Biochemist: Our target is a small, acid-soluble spore protein of the alpha/beta type, from Bacillota.

Its sequence is: MSKSSKKAKPPSARDLMKMEIAAELGLAEKVKELGWAGLSAQEAGIIGGKMSQRLRQQGRANSNTRKQG

The starting nanobody is: QVQLVESGGGLVQAGGSLRLSCAASGFTSSRRSIYWYRQAPGKEREWVAAIFSKGGVTEYADSVKGRFTISRDNAKNTVYLQMNSLKPEDTAVYYCYVWYGRQYWGQGTQVTVSA

The predicted pose of the binder on its target:
């Protein structure tokens, strides 16, 4: 979840990745017009899954030693 | 091989304009989202603008909104950043960026805005 902030703060890499994925699915204009809440649960779920895949590819490591992962 | 090459930087007085180019090779840039970032001395690299794949949706950092315009020329496989009403705080190295299976960054182009 991206940090809620005032408009002066730049969006996170995760925020940009979310829009990037939405655009690849043809949803960028829908998001711009209606907001993220305008997407169906199915559309939002697909974006979430692709975000998780991208984060694994970027090598973002979650430490597994505490959670056993 | 995927490559991004920035150009168009230079020295300009406050209030002036510059247009940066990001020439892409090794992929079709219109099918990918292309980003501009900048890094001023002693600061972290910050996002400036994005042009998203398909449809041409754009987004801008609040600090540049209304002054900068990102655009794409698909025939030239090139993305532009038109920078108007430049301020000294816009002084930075500007980079273009794409994700194409991994991160790719250009070499950067220096923009210097004098008071």
């Amino acid at each position: 979840m991206s940090k809620s902030s005032k408009k002066a703060k730049p969006p996170s890499a995760r925020d940009l990745m979310k829009m990037e994925i939405a655009a690849e699915l043809g949803l960028a204009e829908k998001v711009k017009e209606l907001g993220w809440a305008g997407l169906s649960a199915q559309e939002a779920g697909i974006i979430g899954g692709k975000m998780s895949q991208r984060l694994r590819q970027q090598g973002r490591a979650n430490s597994n030693t505490r959670k056993q992962g | 091989q995927v490559q991004l090459v920035e150009s168009g930087g230079g020295l300009v007085q406050a209030g002036g304009s510059l247009r940066l180019s990001c020439a892409a090779s090794g992929f079709t840039s219109s099918r990918r989202s292309i980003y501009w970032y900048r890094q001023a001395p002693g600061k972290e690299r910050e996002w400036v603008a994005a042009i998203f794949s398909k449809g041409g949706v754009t987004e801008y950092a609040d600090s540049v909104k209304g002054r900068f315009t990102i655009s794409r020329d698909n025939a030239k496989n090139t993305v532009y950043l038109q920078m108007n009403s430049l301020k000294p705080e816009d002084t930075a190295v500007y980079y273009c960026y794409v994700w194409y299976g991994r991160q790719y960054w250009g070499q950067g182009t220096q923009v210097t805005v004098s008071a």

Where is the site?

Structural biologist: Mostly on helices, including target residues L16, M19, E20, A23, E24, A28, E29, K32 and R54, with P11 in a loop. Numbering runs sequentially along each chain, not by an antibody scheme. Every structure here is predicted, and each verdict on binding is computed from the modelled interface, not measured.

Biochemist: The binder's V57, in CDR2, rests against target A28 and E29. What does V57->I do?

Structural biologist: Predicted binding is greatly reduced, and no reliable pose emerges. Perhaps even one extra carbon crowds this spot.

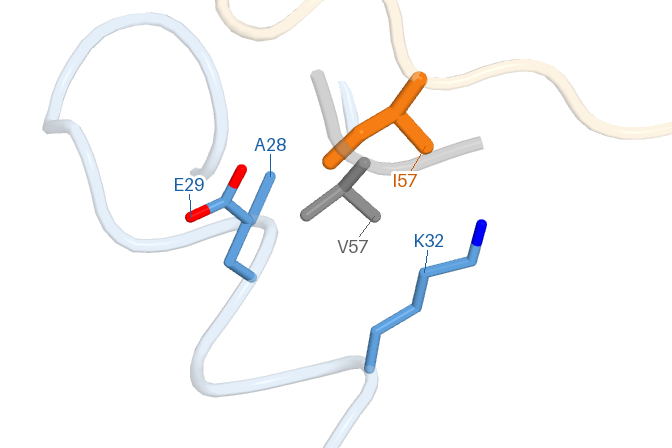
V57->I, with the old side chain gray, the new one orange, and target A28, E29 and K32 blue. In every panel, a dashed line is a polar contact in that particular model; the description keeps to bonds found in a majority of the models.

Biochemist: In CDR1, S33 touches target E20, while Y35 contacts and hydrogen-bonds to both E20 and L16, the latter through its backbone. What about S33->H with Y35->W?

Structural biologist: They sharply reduce predicted binding, leaving the binder's placement uncertain. Both add bulk near E20, so either could be responsible.

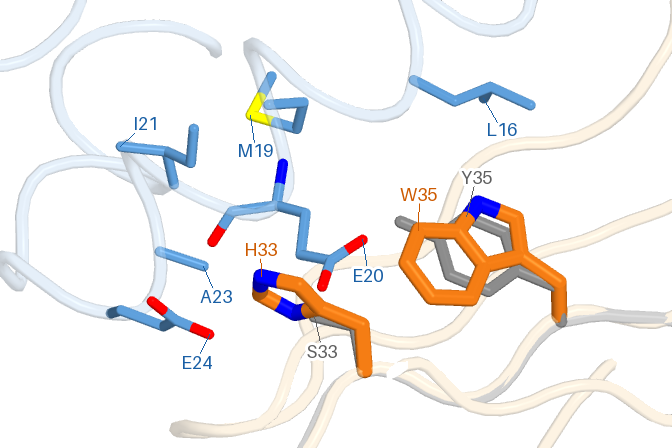
S33->H and Y35->W, overlaid on the earlier pose, near target L16, M19 and E20.

Biochemist: F52 in CDR2 lies against target M19, E20 and A23. And F52->I?

Structural biologist: Predicted binding is much reduced, with no dependable pose. A branched side chain probably cannot replace the ring's broad face on the helix.

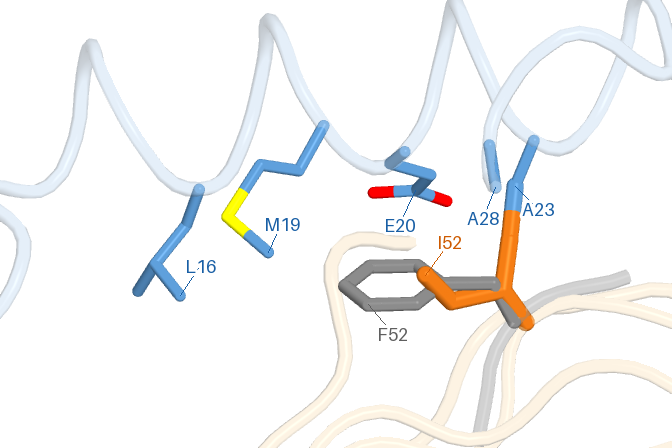
F52->I beside target M19, E20 and A23.

Biochemist: Back to binder V57, against target A28 and E29: how does V57->Y fare?

Structural biologist: There is a large reduction in predicted binding. The complex is unresolved, but limited room would explain both this and the isoleucine result.

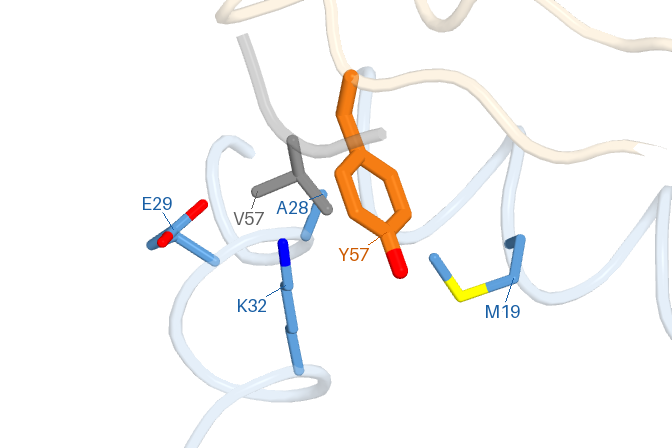
V57->Y beside target A28, E29 and K32.

Biochemist: In CDR2, S53 grazes target A23 and E24, and G55 grazes E29. What of S53->G with G55->T?

Structural biologist: This design has far lower predicted binding and no convincing pose. Adding one glycine and removing another may alter the loop's shape.

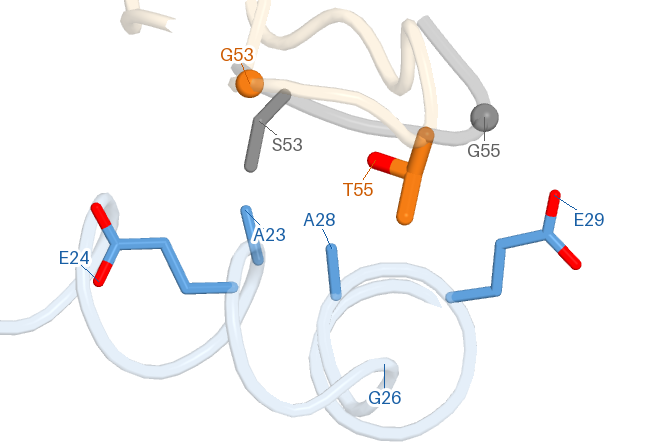
S53->G and G55->T near target A23, E24 and E29.

Biochemist: CDR1's R32 forms a salt bridge with target E24, while CDR3's Q103 has no steady contact. What follows from R32->P with Q103->E?

Structural biologist: Predicted binding is strongly reduced, and the docking becomes uncertain. Both mutations make the binder less positive against an acidic site, and proline may also distort CDR1.

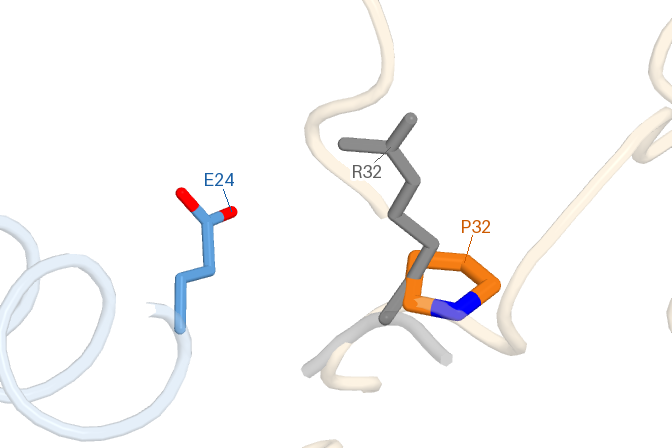
R32->P, overlaid on the earlier pose, with target E24.

Biochemist: Binder S53 only brushes target A23 and E24, and G56 has no steady partner. What about S53->A with G56->T?

Structural biologist: Predicted binding is improved, so this design replaces the start as the incumbent, our best so far. A53 settles against A23 and E24, and T56 brushes E29, although binder F52 loses its A23 contact and T58 its backbone hydrogen bond to target K32. Alanine's nonpolar methyl may suit the helix surface, but neither mutation is tested alone.

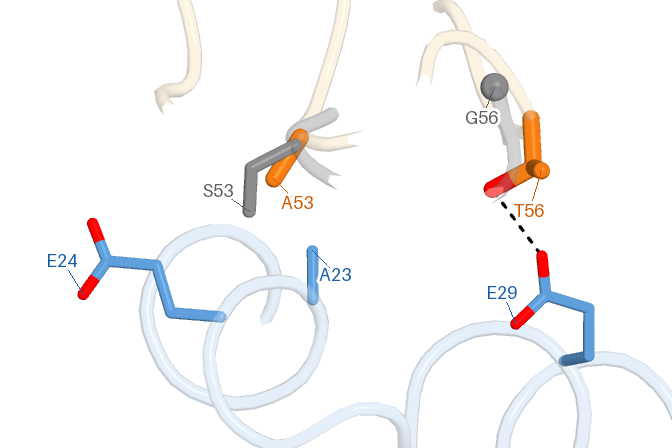
S53->A and G56->T near target A23, E24 and E29.

Biochemist: With A53 against target A23 and E24, and CDR3's Y97 skimming target Q58, how does A53->I with Y97->F compare?

Structural biologist: Predicted binding falls far below the incumbent's, without a trustworthy pose. Isoleucine may be too bulky, though the lost tyrosine hydroxyl could also matter.

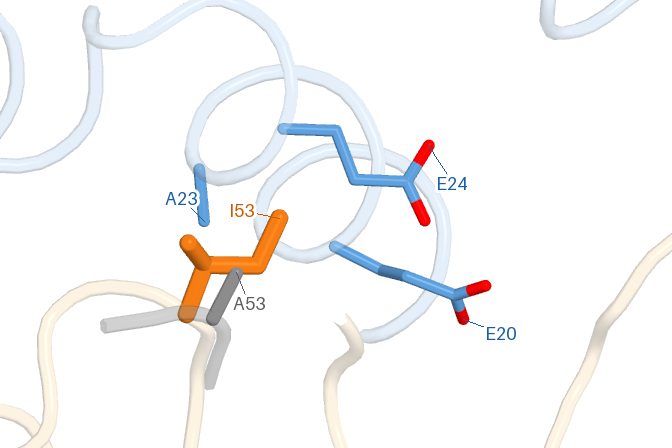
A53->I, overlaid on the earlier pose, near target E20, A23 and E24.

Biochemist: W99 in CDR3 contacts target R54, Q57 and Q58. What does W99->H do?

Structural biologist: It improves predicted binding and joins the incumbent. H99 keeps only the R54 contact. A smaller, more polar ring may fit better beside that arginine, but the contacts alone do not explain the gain.

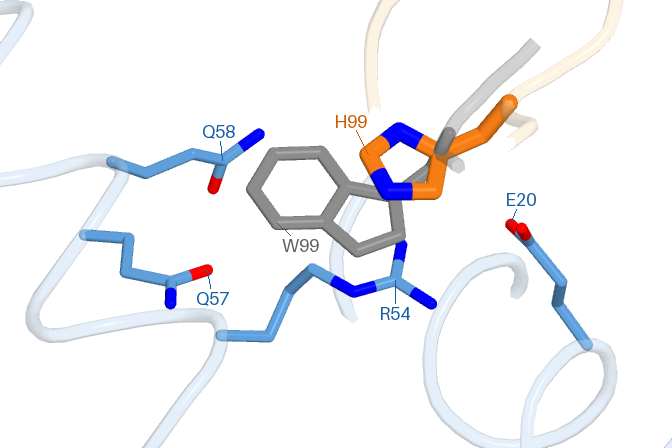
W99->H with target E20, R54, Q57 and Q58.

Biochemist: Binder V57 now touches target A28, E29 and K32, and H99 touches R54. What about V57->Y with H99->W?

Structural biologist: Predicted binding is greatly reduced, and no clear arrangement emerges. Both probably contribute, since tyrosine is unfavorable alone and tryptophan undoes the previous gain.

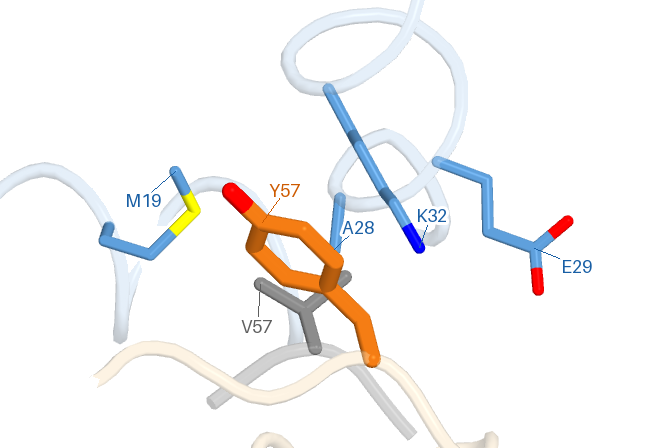
V57->Y near target M19, A28, E29 and K32.

Biochemist: In CDR2, A53 meets target A23 and E24, while E59 just reaches P11. And A53->F with E59->D?

Structural biologist: The pair reduces predicted binding steeply, leaving no credible pose. A ring may overfill alanine's space, though I cannot exclude an effect of the shorter aspartate.

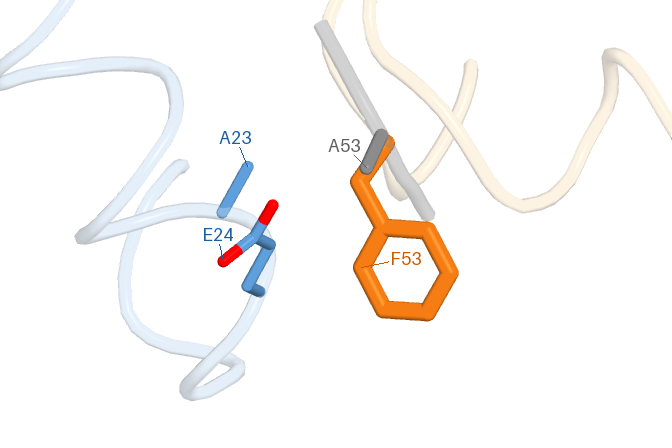
A53->F beside target A23 and E24.

Biochemist: Binder Y35 contacts target L16 and hydrogen-bonds to E20; binder K54 lies along E24 and hydrogen-bonds to its backbone. What happens with Y35->V and K54->V?

Structural biologist: Predicted binding is much reduced, and the binder cannot be placed with confidence. Valine is short and its side chain cannot hydrogen-bond, so both attachments may suffer.

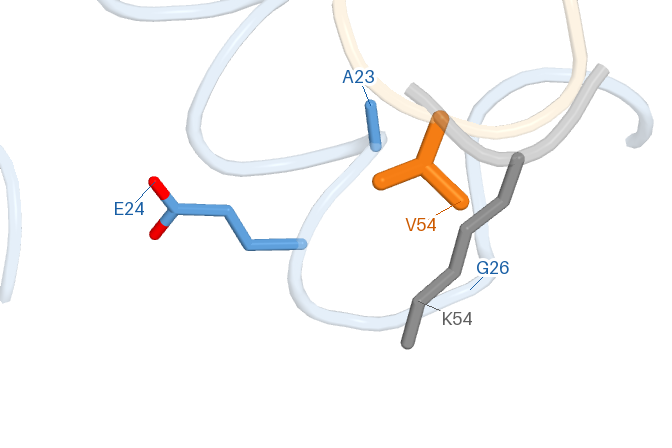
K54->V near target A23, E24 and G26.

Biochemist: In the incumbent, F52 covers target M19, E20 and, once more, A23. How about F52->L?

Structural biologist: Leucine sharply reduces predicted binding and gives no reliable pose. As with isoleucine, hydrophobicity alone seems insufficient.

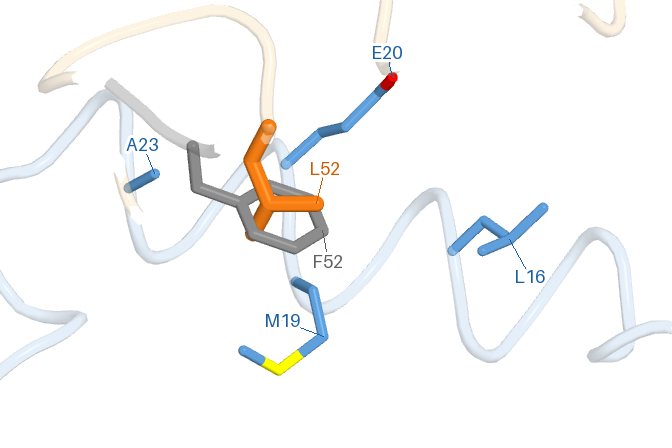
F52->L beside target L16, M19, E20 and A23.

Biochemist: Binder S33 sits against target E20, and G55 lightly touches E29. What do S33->T and G55->S give?

Structural biologist: Improved predicted binding, and both enter the incumbent. T33 keeps the E20 contact, S55 rests against E29, and binder R32 adds packing to its salt bridge with E24. These small additions may tighten the fit, though their shares cannot be separated.

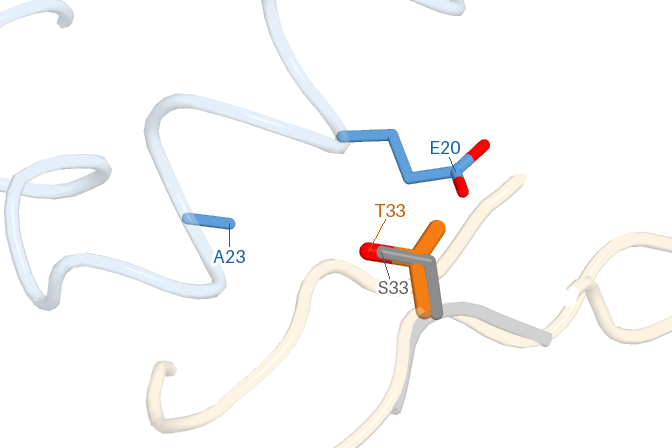
S33->T beside target E20 and A23.

Biochemist: With R32 paired to target E24 and S55 against E29, what about R32->Y with S55->H?

Structural biologist: Predicted binding is heavily reduced. Neither new residue holds a steady target contact. Losing the charge pair is a plausible cause, and histidine may also fit poorly.

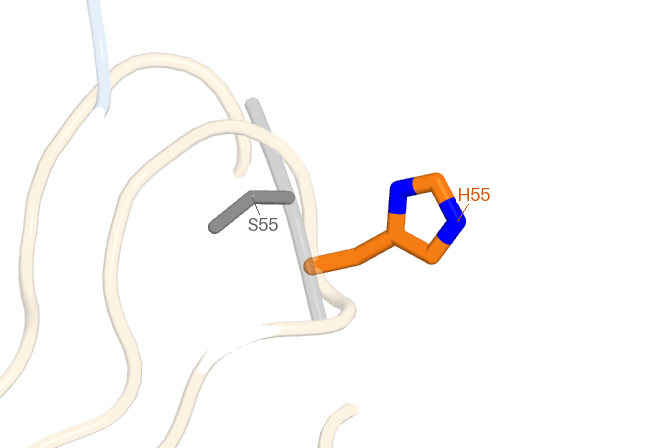
S55->H, with the old binder overlaid on the new pose and no target residue near enough to draw.

Biochemist: What if binder F52, on target M19, E20 and A23, takes the mutation F52->S?

Structural biologist: The reduction in predicted binding is large. The binder adopts a different pose, where S52 touches and hydrogen-bonds to E20. That bond apparently cannot make up for the lost packing against M19 and A23.

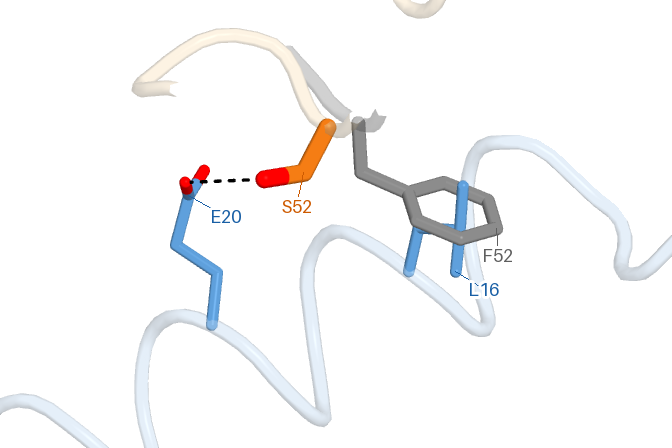
F52->S, with the old binder overlaid on the new pose, near target L16 and E20.

Biochemist: F52 covers that same patch, and its neighbor A53 meets target A23 and E24. How does F52->M with A53->L fare?

Structural biologist: Predicted binding is greatly reduced, with the pose left in doubt. Losing the ring, crowding position 53, or both could explain it.

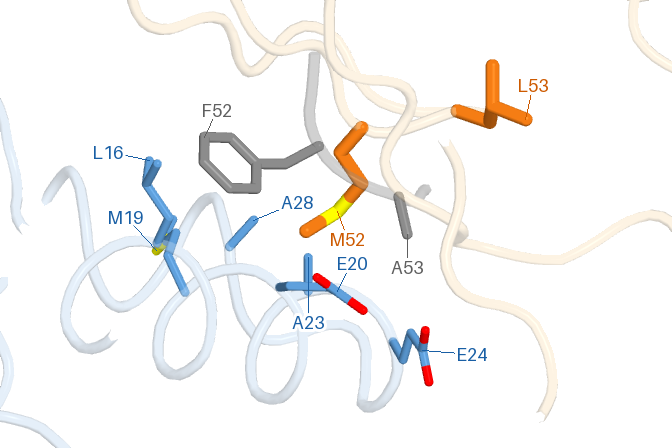
F52->M and A53->L, overlaid on the earlier pose, near target M19, E20, A23 and E24.

Biochemist: Which design is best overall?

Structural biologist: The one carrying S33->T, S53->A, G55->S, G56->T and W99->H. Its predicted binding is greatly improved over the start, and its interface is modelled with confidence.

Its sequence is: QVQLVESGGGLVQAGGSLRLSCAASGFTSSRRTIYWYRQAPGKEREWVAAIFAKSTVTEYADSVKGRFTISRDNAKNTVYLQMNSLKPEDTAVYYCYVHYGRQYWGQGTQVTVSA

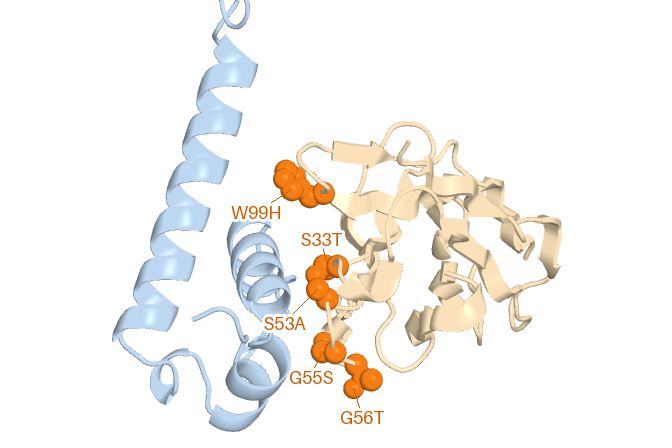
The whole final complex, with the target pale blue, the binder pale orange, and side chains that differ from the start as orange spheres.

Biochemist: So what does this target want from a binder?

Structural biologist: The predictions favor an aromatic core: binder F52 over target M19, E20 and A23, Y35 on L16 with a hydrogen bond to E20, and framework W47, never varied here, on P11 and L16. Polar partners surround it. Binder R32 forms a salt bridge with target E24, K54 hydrogen-bonds to the E24 backbone, and H99 both touches and, in the final model, hydrogen-bonds to target R54.

Close to the helices, they favor compact side chains: binder T33 by target E20, A53 by A23 and E24, S55 by E29, and V57 by A28, E29 and K32. Single mutations argue against replacing the ring of F52 with an aliphatic or small polar side chain, or enlarging V57. Bulk at binder positions 53 and 55, and replacement of R32, Y35 or K54, also look unfavorable, though that evidence comes only from paired mutations.